A tryptophan on one of the target's helices marks this site, where hydrophobic side chains are flanked by arginines and acidic residues. The target is a tetratricopeptide repeat protein from Chromatiaceae, and the binder is a nanobody.

Target sequence: MTSVSLERIGNTDQALGDWNQARTAFTESLEIRRRILQRVGETPEALRDLSISLNNVGKTDQALGDWNQARKAFTEGLEIARQLAAALPEHQDHKRLPDWFERRLAELAAAQEEDRA

Starting nanobody: DVQLVESGGGLVQAGGSLRVSCAASGRTFDINAMGWFRQAPGKEREFVAAISWSNGSTYYADSVKGRFTISRDSAKNTVYLQMNSLKPEDTAVYYCAAFQFGGDSYGYDEDDVDYWGQGTQVTVSS

The predicted pose of the binder on its target:
């Protein structure tokens, strides 16, 4: 099964509220995209695909209350986003990605504090 | 690596109708939502409408509710905006937008748009 097909399955599962199934599909997609990156190298397309999968895994982990796993996914997404921004400083698609993941991490920290309170 | 092409803009009299469309091409399989923003001369660009790609839910700015309808043809990767009961204040360049990371539960902030079209002019004469 391709990473594209798994992302579509995860999106459908998420839309139905089936978060455990969504996480399974997105995690498998993420693993496929890591293998693609090893095979083809750190092309902008492979890095962007990986960042999309990391965003979806982090969102799904957060929805399931798995704060440490969500933080790990969004942190890796931030590292990828910074790599893209540094490699393509004039590319408008990548100017906002580090900010996106920073905001996801800030929102996750706030949500975790509320749950503890 | 996603291109958005708008069409269907033009001149229309107040009270009239117009349909604009936006075709997406390229690496479109990871889009969460598509929608429309507009910018009148001398004003900031503002949200008009969006549709979720996963479940088809629609969202509208208050200024267009009841007059505009957003829809999609997922087989063609195309989004449509049917604009009815047009007013002179609807005059603007209409930009297609696609959300790849944001959209849906994250909202439809202009700053989170990943891909923009070049825009299509809609002019509503009184």
């Amino acid at each position: 099964m391709t990473s594209v097909s798994l992302e579509r399955i995860g999106n459908t599962d998420q839309a139905l509220g089936d978060w455990n199934q969504a996480r399974t599909a997105f995690t498998e997609s993420l693993e496929i995209r890591r293998r693609i990156l090893q095979r083809v190298g750190e092309t902008p397309e492979a890095l962007r695909d990986l960042s999309i999968s990391l965003n979806n895994v982090g969102k799904t982990d957060q929805a399931l209350g798995d704060w440490n796993q969500a933080r790990k996914a969004f942190t890796e997404g931030l590292e990828i986003a910074r790599q893209l921004a540094a490699a393509l400083p004039e590319h408008q698609d990548h100017k906002r990605l580090p900010d996106w993941f920073e905001r996801r991490l800030a929102e996750l920290a706030a949500a975790q504090e509320e749950d503890r309170a | 690596d996603v291109q958005l092409v708008e069409s269907g803009g033009g001149l229309v009299q107040a009270g009239g109708s117009l349909r604009v469309s936006c075709a997406a091409s390229g690496r479109t399989f990871d889009i969460n939502a598509m929608g429309w923003f507009r910018q009148a001369p001398g004003k900031e660009r503002e949200f008009v409408a969006a549709i979720s790609w996963s479940n088809g839910s629609t969202y509208y700015a208050d200024s267009v509710k009841g007059r505009f309808t957003i829809s999609r043809d997922s087989a063609k990767n195309t989004v449509y905006l049917q604009m009815n009961s047009l007013k002179p204040e609807d005059t603007a360049v209409y930009y297609c937008a696609a959300f790849q990371f944001g959209g849906d539960s994250y909202g439809y902030d202009e700053d989170d748009v990943d891909y923009w079209g070049q825009g299509t002019q809609v002019t509503v004469s009184s």

All structures and binding outcomes here are computed, not measured. Numbering runs sequentially along each chain, without an antibody scheme.

That tryptophan, target W100, meets the binder's F101, Y106 and D112, all in CDR3. CDR1 forms salt bridges with target R33 and D49, and CDR2 rests against target N11 and A15. Each variant is made from the best design so far, called the working design, and compared with it.

F29H/D112E/D114N changes a CDR1 phenylalanine resting on target V4 and two CDR3 aspartates paired with target R103 and R48, respectively. Its predicted affinity comes out ahead, and it becomes the working design. H29 keeps the V4 contact and adds a hydrogen bond to target D49, E112 bonds with target W100, R103 and R104, and N114 switches to hydrogen bonding with target D93. The new polar contacts may help, though no edit is isolated.

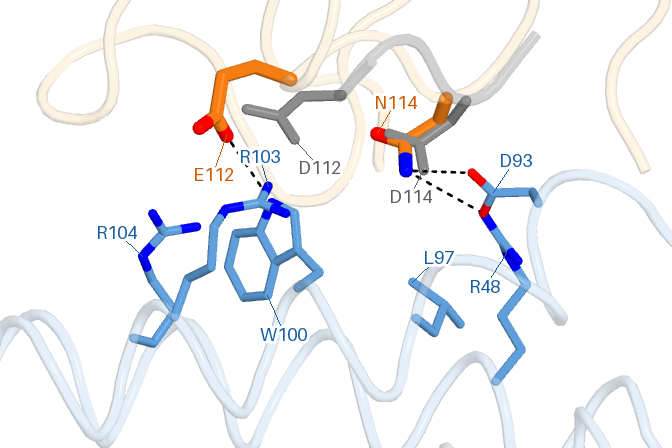
D112E and D114N near target R48, D93, W100, R103 and R104, with old side chains gray, new ones orange and target residues blue. These views use one predicted model apiece and draw its polar contacts as dashes; the text goes by what most predictions agree on, which may be fewer bonds.

R27H/D30H/Y115E replaces the residues salt-bridged to target D49 and R33, plus a CDR3 tyrosine hydrogen-bonded to target R48. On this prediction, binding would be far weaker. No reliable binding arrangement emerges, perhaps because mostly neutral histidines cannot replace CDR1's charges.

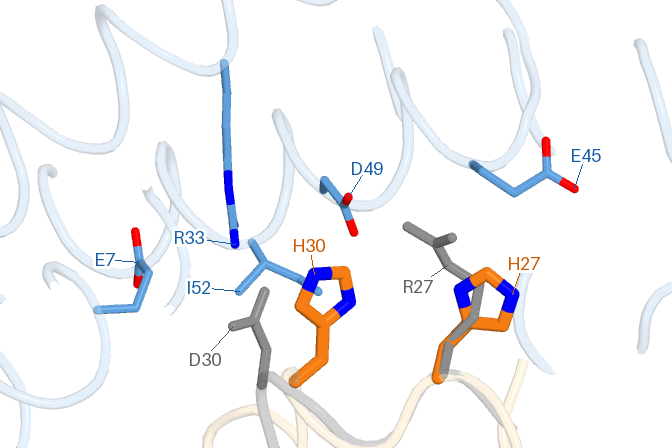
D30H and R27H, overlaid on the earlier pose, near target R33, E45 and D49.

G102R/D104L/Y115F alters CDR3 residues that graze target W100 and Q14, and the tyrosine bonded to target R48. According to the prediction, the binder becomes much worse at holding the target. None of the new side chains makes firm contact, and binder F101 loses its backbone hydrogen bond to target N55. Replacing a flexible glycine may distort the loop, and F115 lacks tyrosine's hydroxyl.

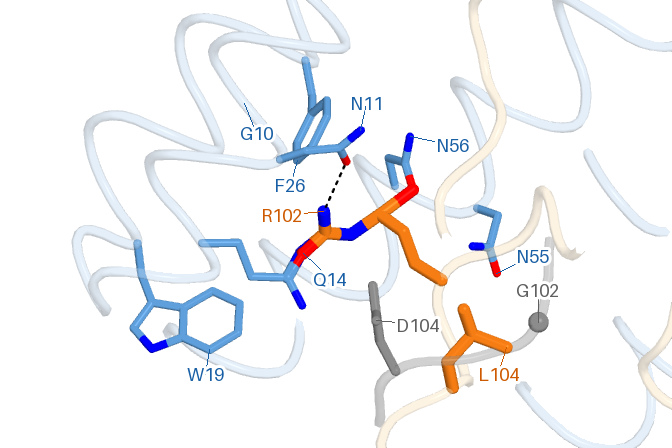
G102R and D104L near target N11, Q14 and N55, with the old binder overlaid on the new pose.

F101Y/E112D adds a hydroxyl to the ring lodged among target S51, I52, N55, L97, W100 and F101, and shortens the acid bridging target R103 and R104. The pair is predicted to be favorable for binding, and both edits enter the working design. Y101 keeps the ring's contacts and gains a hydrogen bond to target S51, while D112 resumes its original contacts. The hydroxyl plausibly suits this partly polar pocket, although either edit could contribute.

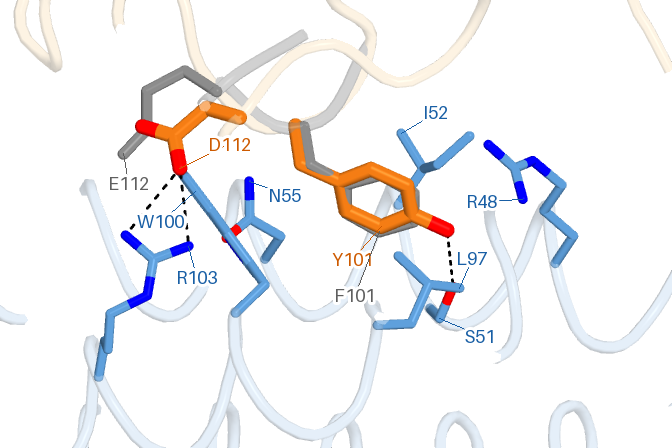
F101Y and E112D with target S51, I52, N55, L97, W100 and R103.

H29S/Y101M replaces the histidine touching target V4 and D49, and the pocket tyrosine. Modelled affinity comes out far behind the working design's. S29 only brushes V4, and M101 occupies the pocket without hydrogen bonds to target S51 or N55, suggesting that hydrophobic contact alone is insufficient.

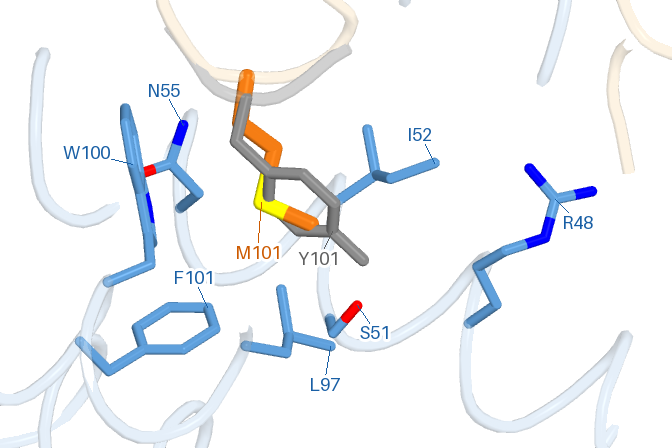
Y101M among target S51, I52, N55, L97, W100 and F101.

Q100W/D111W/D112Q edits three CDR3 residues: Q100 touches target R48 and I52, D111 makes a backbone hydrogen bond to target R96, and D112 pairs with target R103. Binding is predicted to be much weaker. The binder cannot be placed with confidence, possibly because it gains bulk and loses acids beside target arginines.

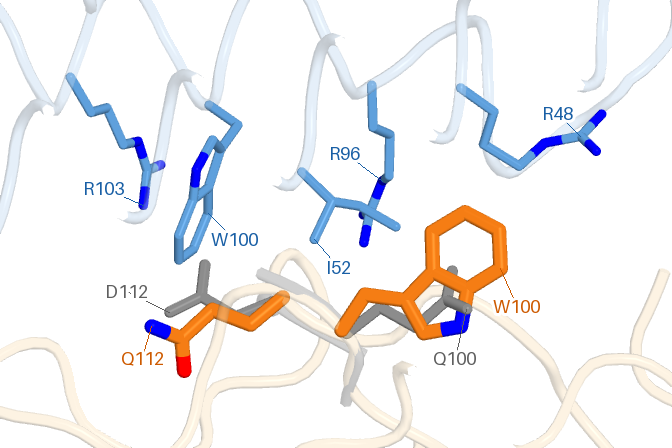
Q100W and D112Q beside target R48, I52, W100 and R103.

Y101D/D111N/N114Q changes the pocket tyrosine and the residues bonded to target R96 and D93. The prediction makes this binder far worse at holding the target. Its placement is uncertain, but burying a charge among hydrophobic side chains is likely costly.

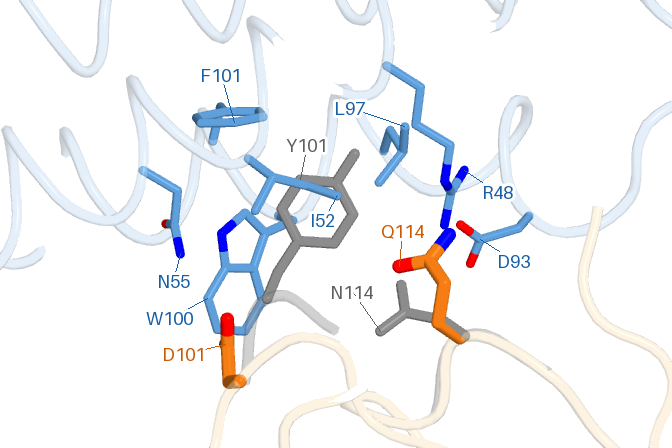
Y101D and N114Q, overlaid on the earlier pose, near target I52, D93, L97 and W100.

D30S/D112N neutralizes the acids paired with target R33 and R103, the first of which also lies near the like charges of target E7 and D49. The edits are computed to be strongly unfavorable for binding. S30 and N112 still lean on target I52 and W100, respectively, but both salt bridges vanish, which apparently outweighs any relief from repulsion.

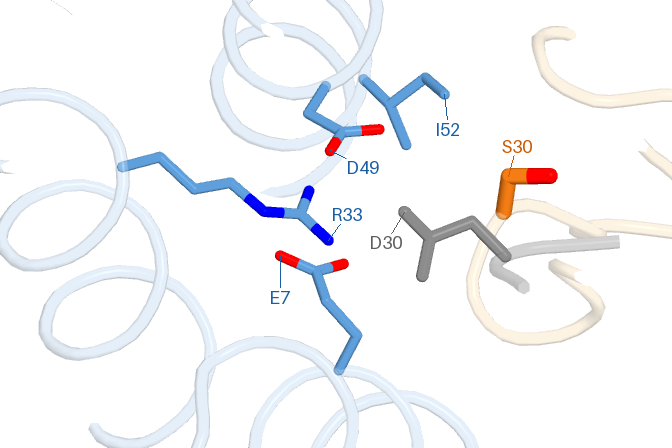
D30S with target E7, R33, D49 and I52.

H29R/V113N replaces the histidine at target V4 and D49, and a CDR3 valine with a backbone hydrogen bond to target R96. Predicted affinity falls far behind. Arginine might seem a natural partner for D49, but there is no dependable structure to explain the result.

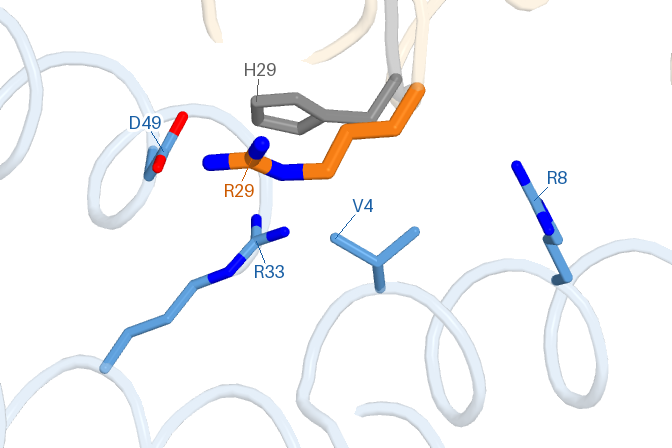
H29R, overlaid on the earlier pose, near target V4, R8, R33 and D49.

Q100H/D111N changes the glutamine touching target R48 and I52, and the aspartate at target R96. On this prediction, the pair would weaken binding greatly. No trustworthy complex emerges. Histidine may miss glutamine's hydrogen bond, or D111's charge may matter near an arginine.

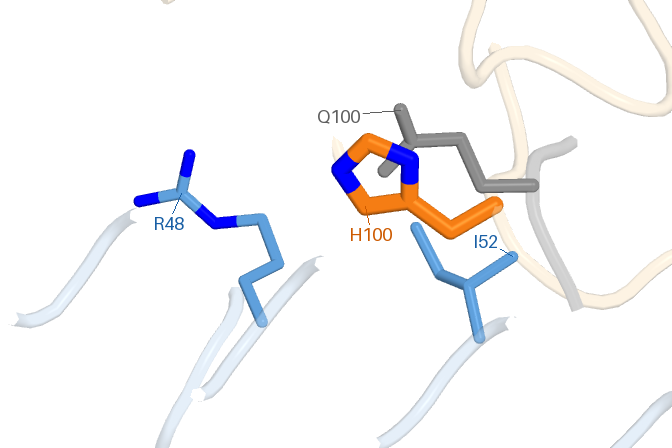
Q100H beside target R48 and I52.

D30S/Q100R edits the partners of target R33 and R48, both of which also rest on target I52. The binder is expected to hold the target far less well. It shifts position, with R100 pairing with target D93 and S30 scarcely reaching I52. The new salt bridge seemingly cannot repay the lost bonds.

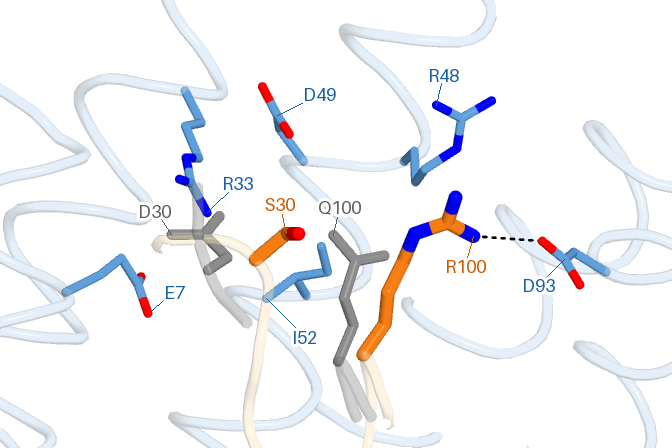
D30S and Q100R with target R33, R48, I52 and D93.

N55R/D111Y changes the binder's CDR2 asparagine, which lies against target A15, and the aspartate at target R96. The combination is modelled as unfavorable for binding. Both contacts persist, so they do not explain the decline.

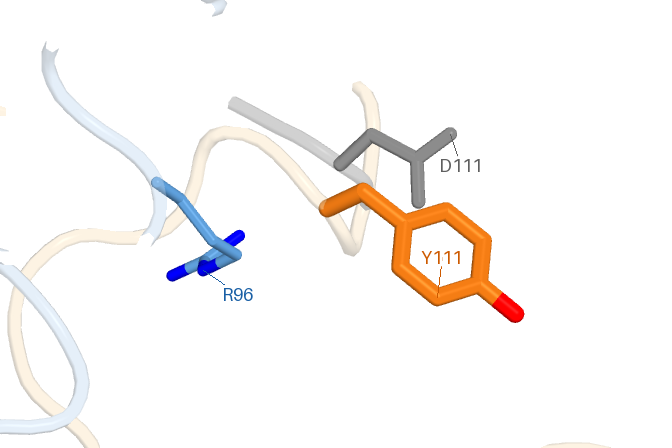
D111Y beside target R96.

D30E/Y115W lengthens the acid paired with target R33 and enlarges the ring against target R48. Its computed affinity comes out far behind. The model finds no convincing placement, suggesting that size matters at one or both positions even when the chemical class is kept.

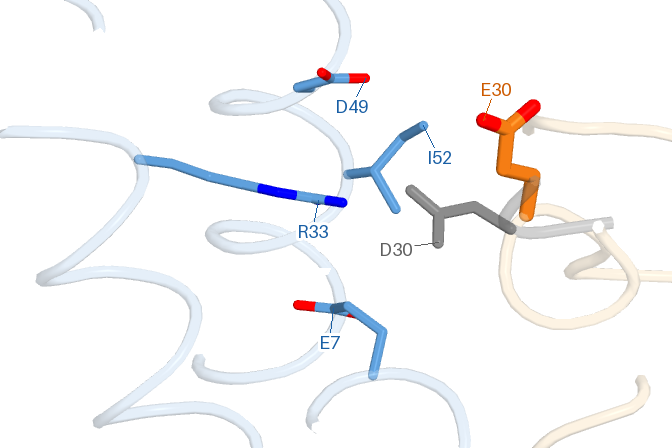
D30E with target E7, R33, D49 and I52.

D30N/Y106K/D112N replaces the acids facing target R33 and R103, and the CDR3 tyrosine lying across target K59, W100 and R104. Predicted binding is weaker. K106 finds no stable partner and N112 makes no salt bridge, but N30 hydrogen-bonds to target R33 and D49. Those bonds may be why the loss is smaller than with D30S/D112N.

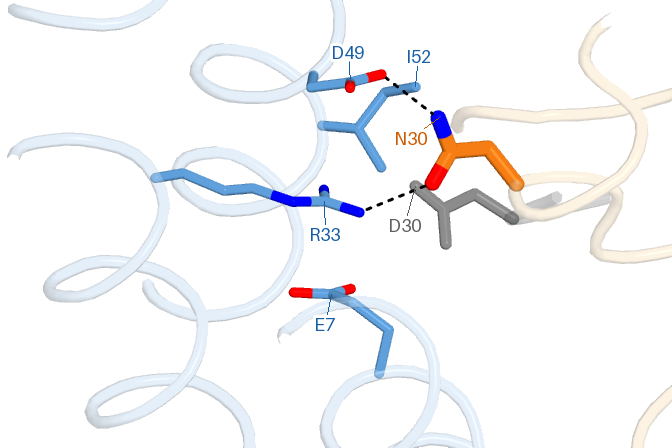
D30N with target E7, R33, D49 and I52.

R27F/H29W/Y101H changes both CDR1 partners of target D49, along with the pocket tyrosine. According to the prediction, the binder's hold becomes much poorer. The new contacts cannot be trusted, but phenylalanine cannot form a salt bridge, and histidine may fill the pocket poorly.

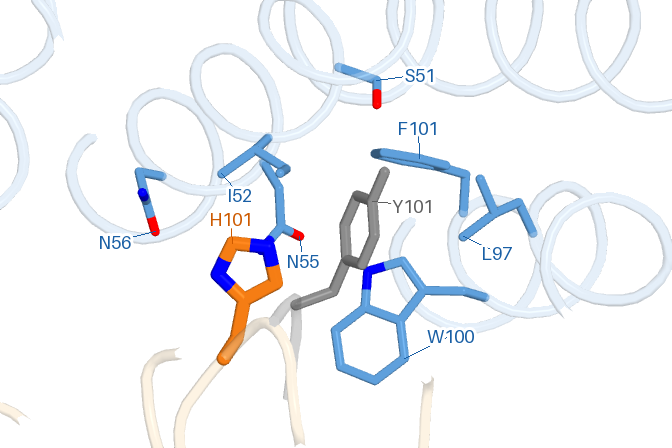
Y101H, overlaid on the earlier pose, among target S51, I52, N55, L97 and W100.

N32F/Y106F enlarges a CDR1 residue that skims target N11 and removes the hydroxyl from the tyrosine on target K59, W100 and R104. The edits are predicted to be highly unfavorable for binding. F32 remains peripheral, F106 has no lasting contact, and binder N114 lets go of target D93. Since the Y106K variant also loses the tyrosine's contacts yet suffers less, a wider disturbance of CDR3 seems likely.

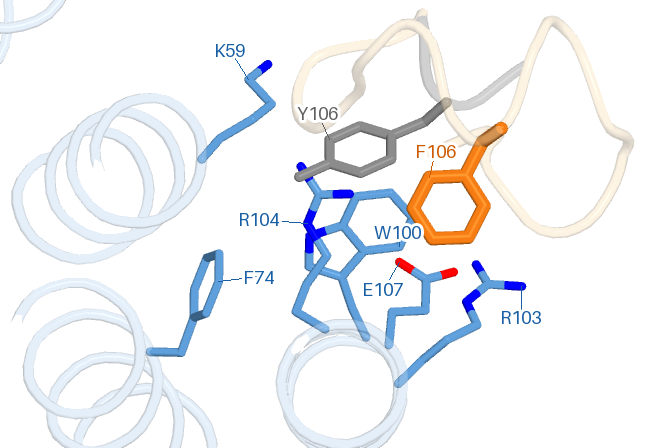
Y106F near target K59, F74, W100 and R104.

N32S/Y101N/N114T alters the residue skimming target N11, the pocket tyrosine and the partner of target D93. Expected affinity comes out far behind the working design's. No credible arrangement is found, plausibly because asparagine is too small and polar for the pocket.

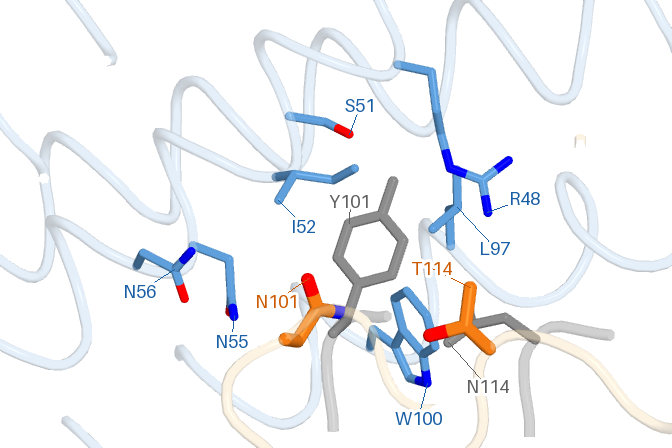
Y101N and N114T with target R48, S51, I52, L97 and W100.

The best design overall carries F29H/F101Y/D114N, with position 112 back at its original aspartate. It is predicted to bind far better than the starting nanobody, and its interface is modelled with confidence.

Final sequence: DVQLVESGGGLVQAGGSLRVSCAASGRTHDINAMGWFRQAPGKEREFVAAISWSNGSTYYADSVKGRFTISRDSAKNTVYLQMNSLKPEDTAVYYCAAFQYGGDSYGYDEDDVNYWGQGTQVTVSS

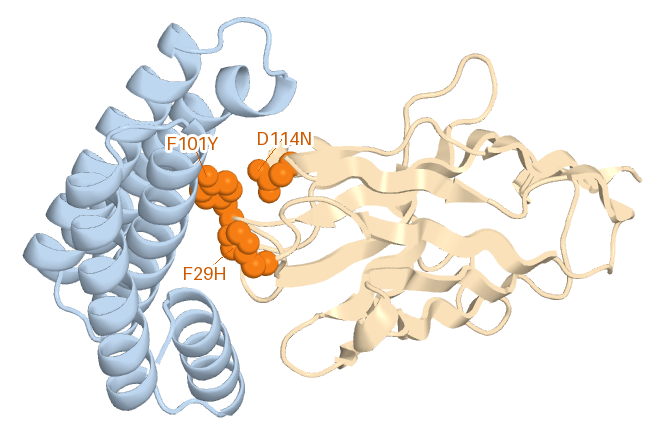
The final complex, with the target pale blue, the binder pale orange and side chains that differ from the start as orange spheres.

Against this target, the predictions favor a tyrosine at binder position 101, its ring against target I52, L97, W100 and F101 and its hydroxyl bonded to target S51. Around it, they favor Y106 lying on target W100, an acid at 112 for target R103, Q100 and Y115 as hydrogen-bond partners for target R48, and a neutral amide at 114 for target D93. In CDR1, they favor R27 and H29 facing target D49, and a short acid at 30 facing target R33.

The predictions disfavor variants that give up the tyrosine at 101, neutralize the salt bridges, or add bulk at binder positions 100 and 102. Because every variant combines edits, these preferences are firmer as a pattern than at any single position: an aromatic anchor in the pocket, surrounded by polar partners matched to the target in charge and reach.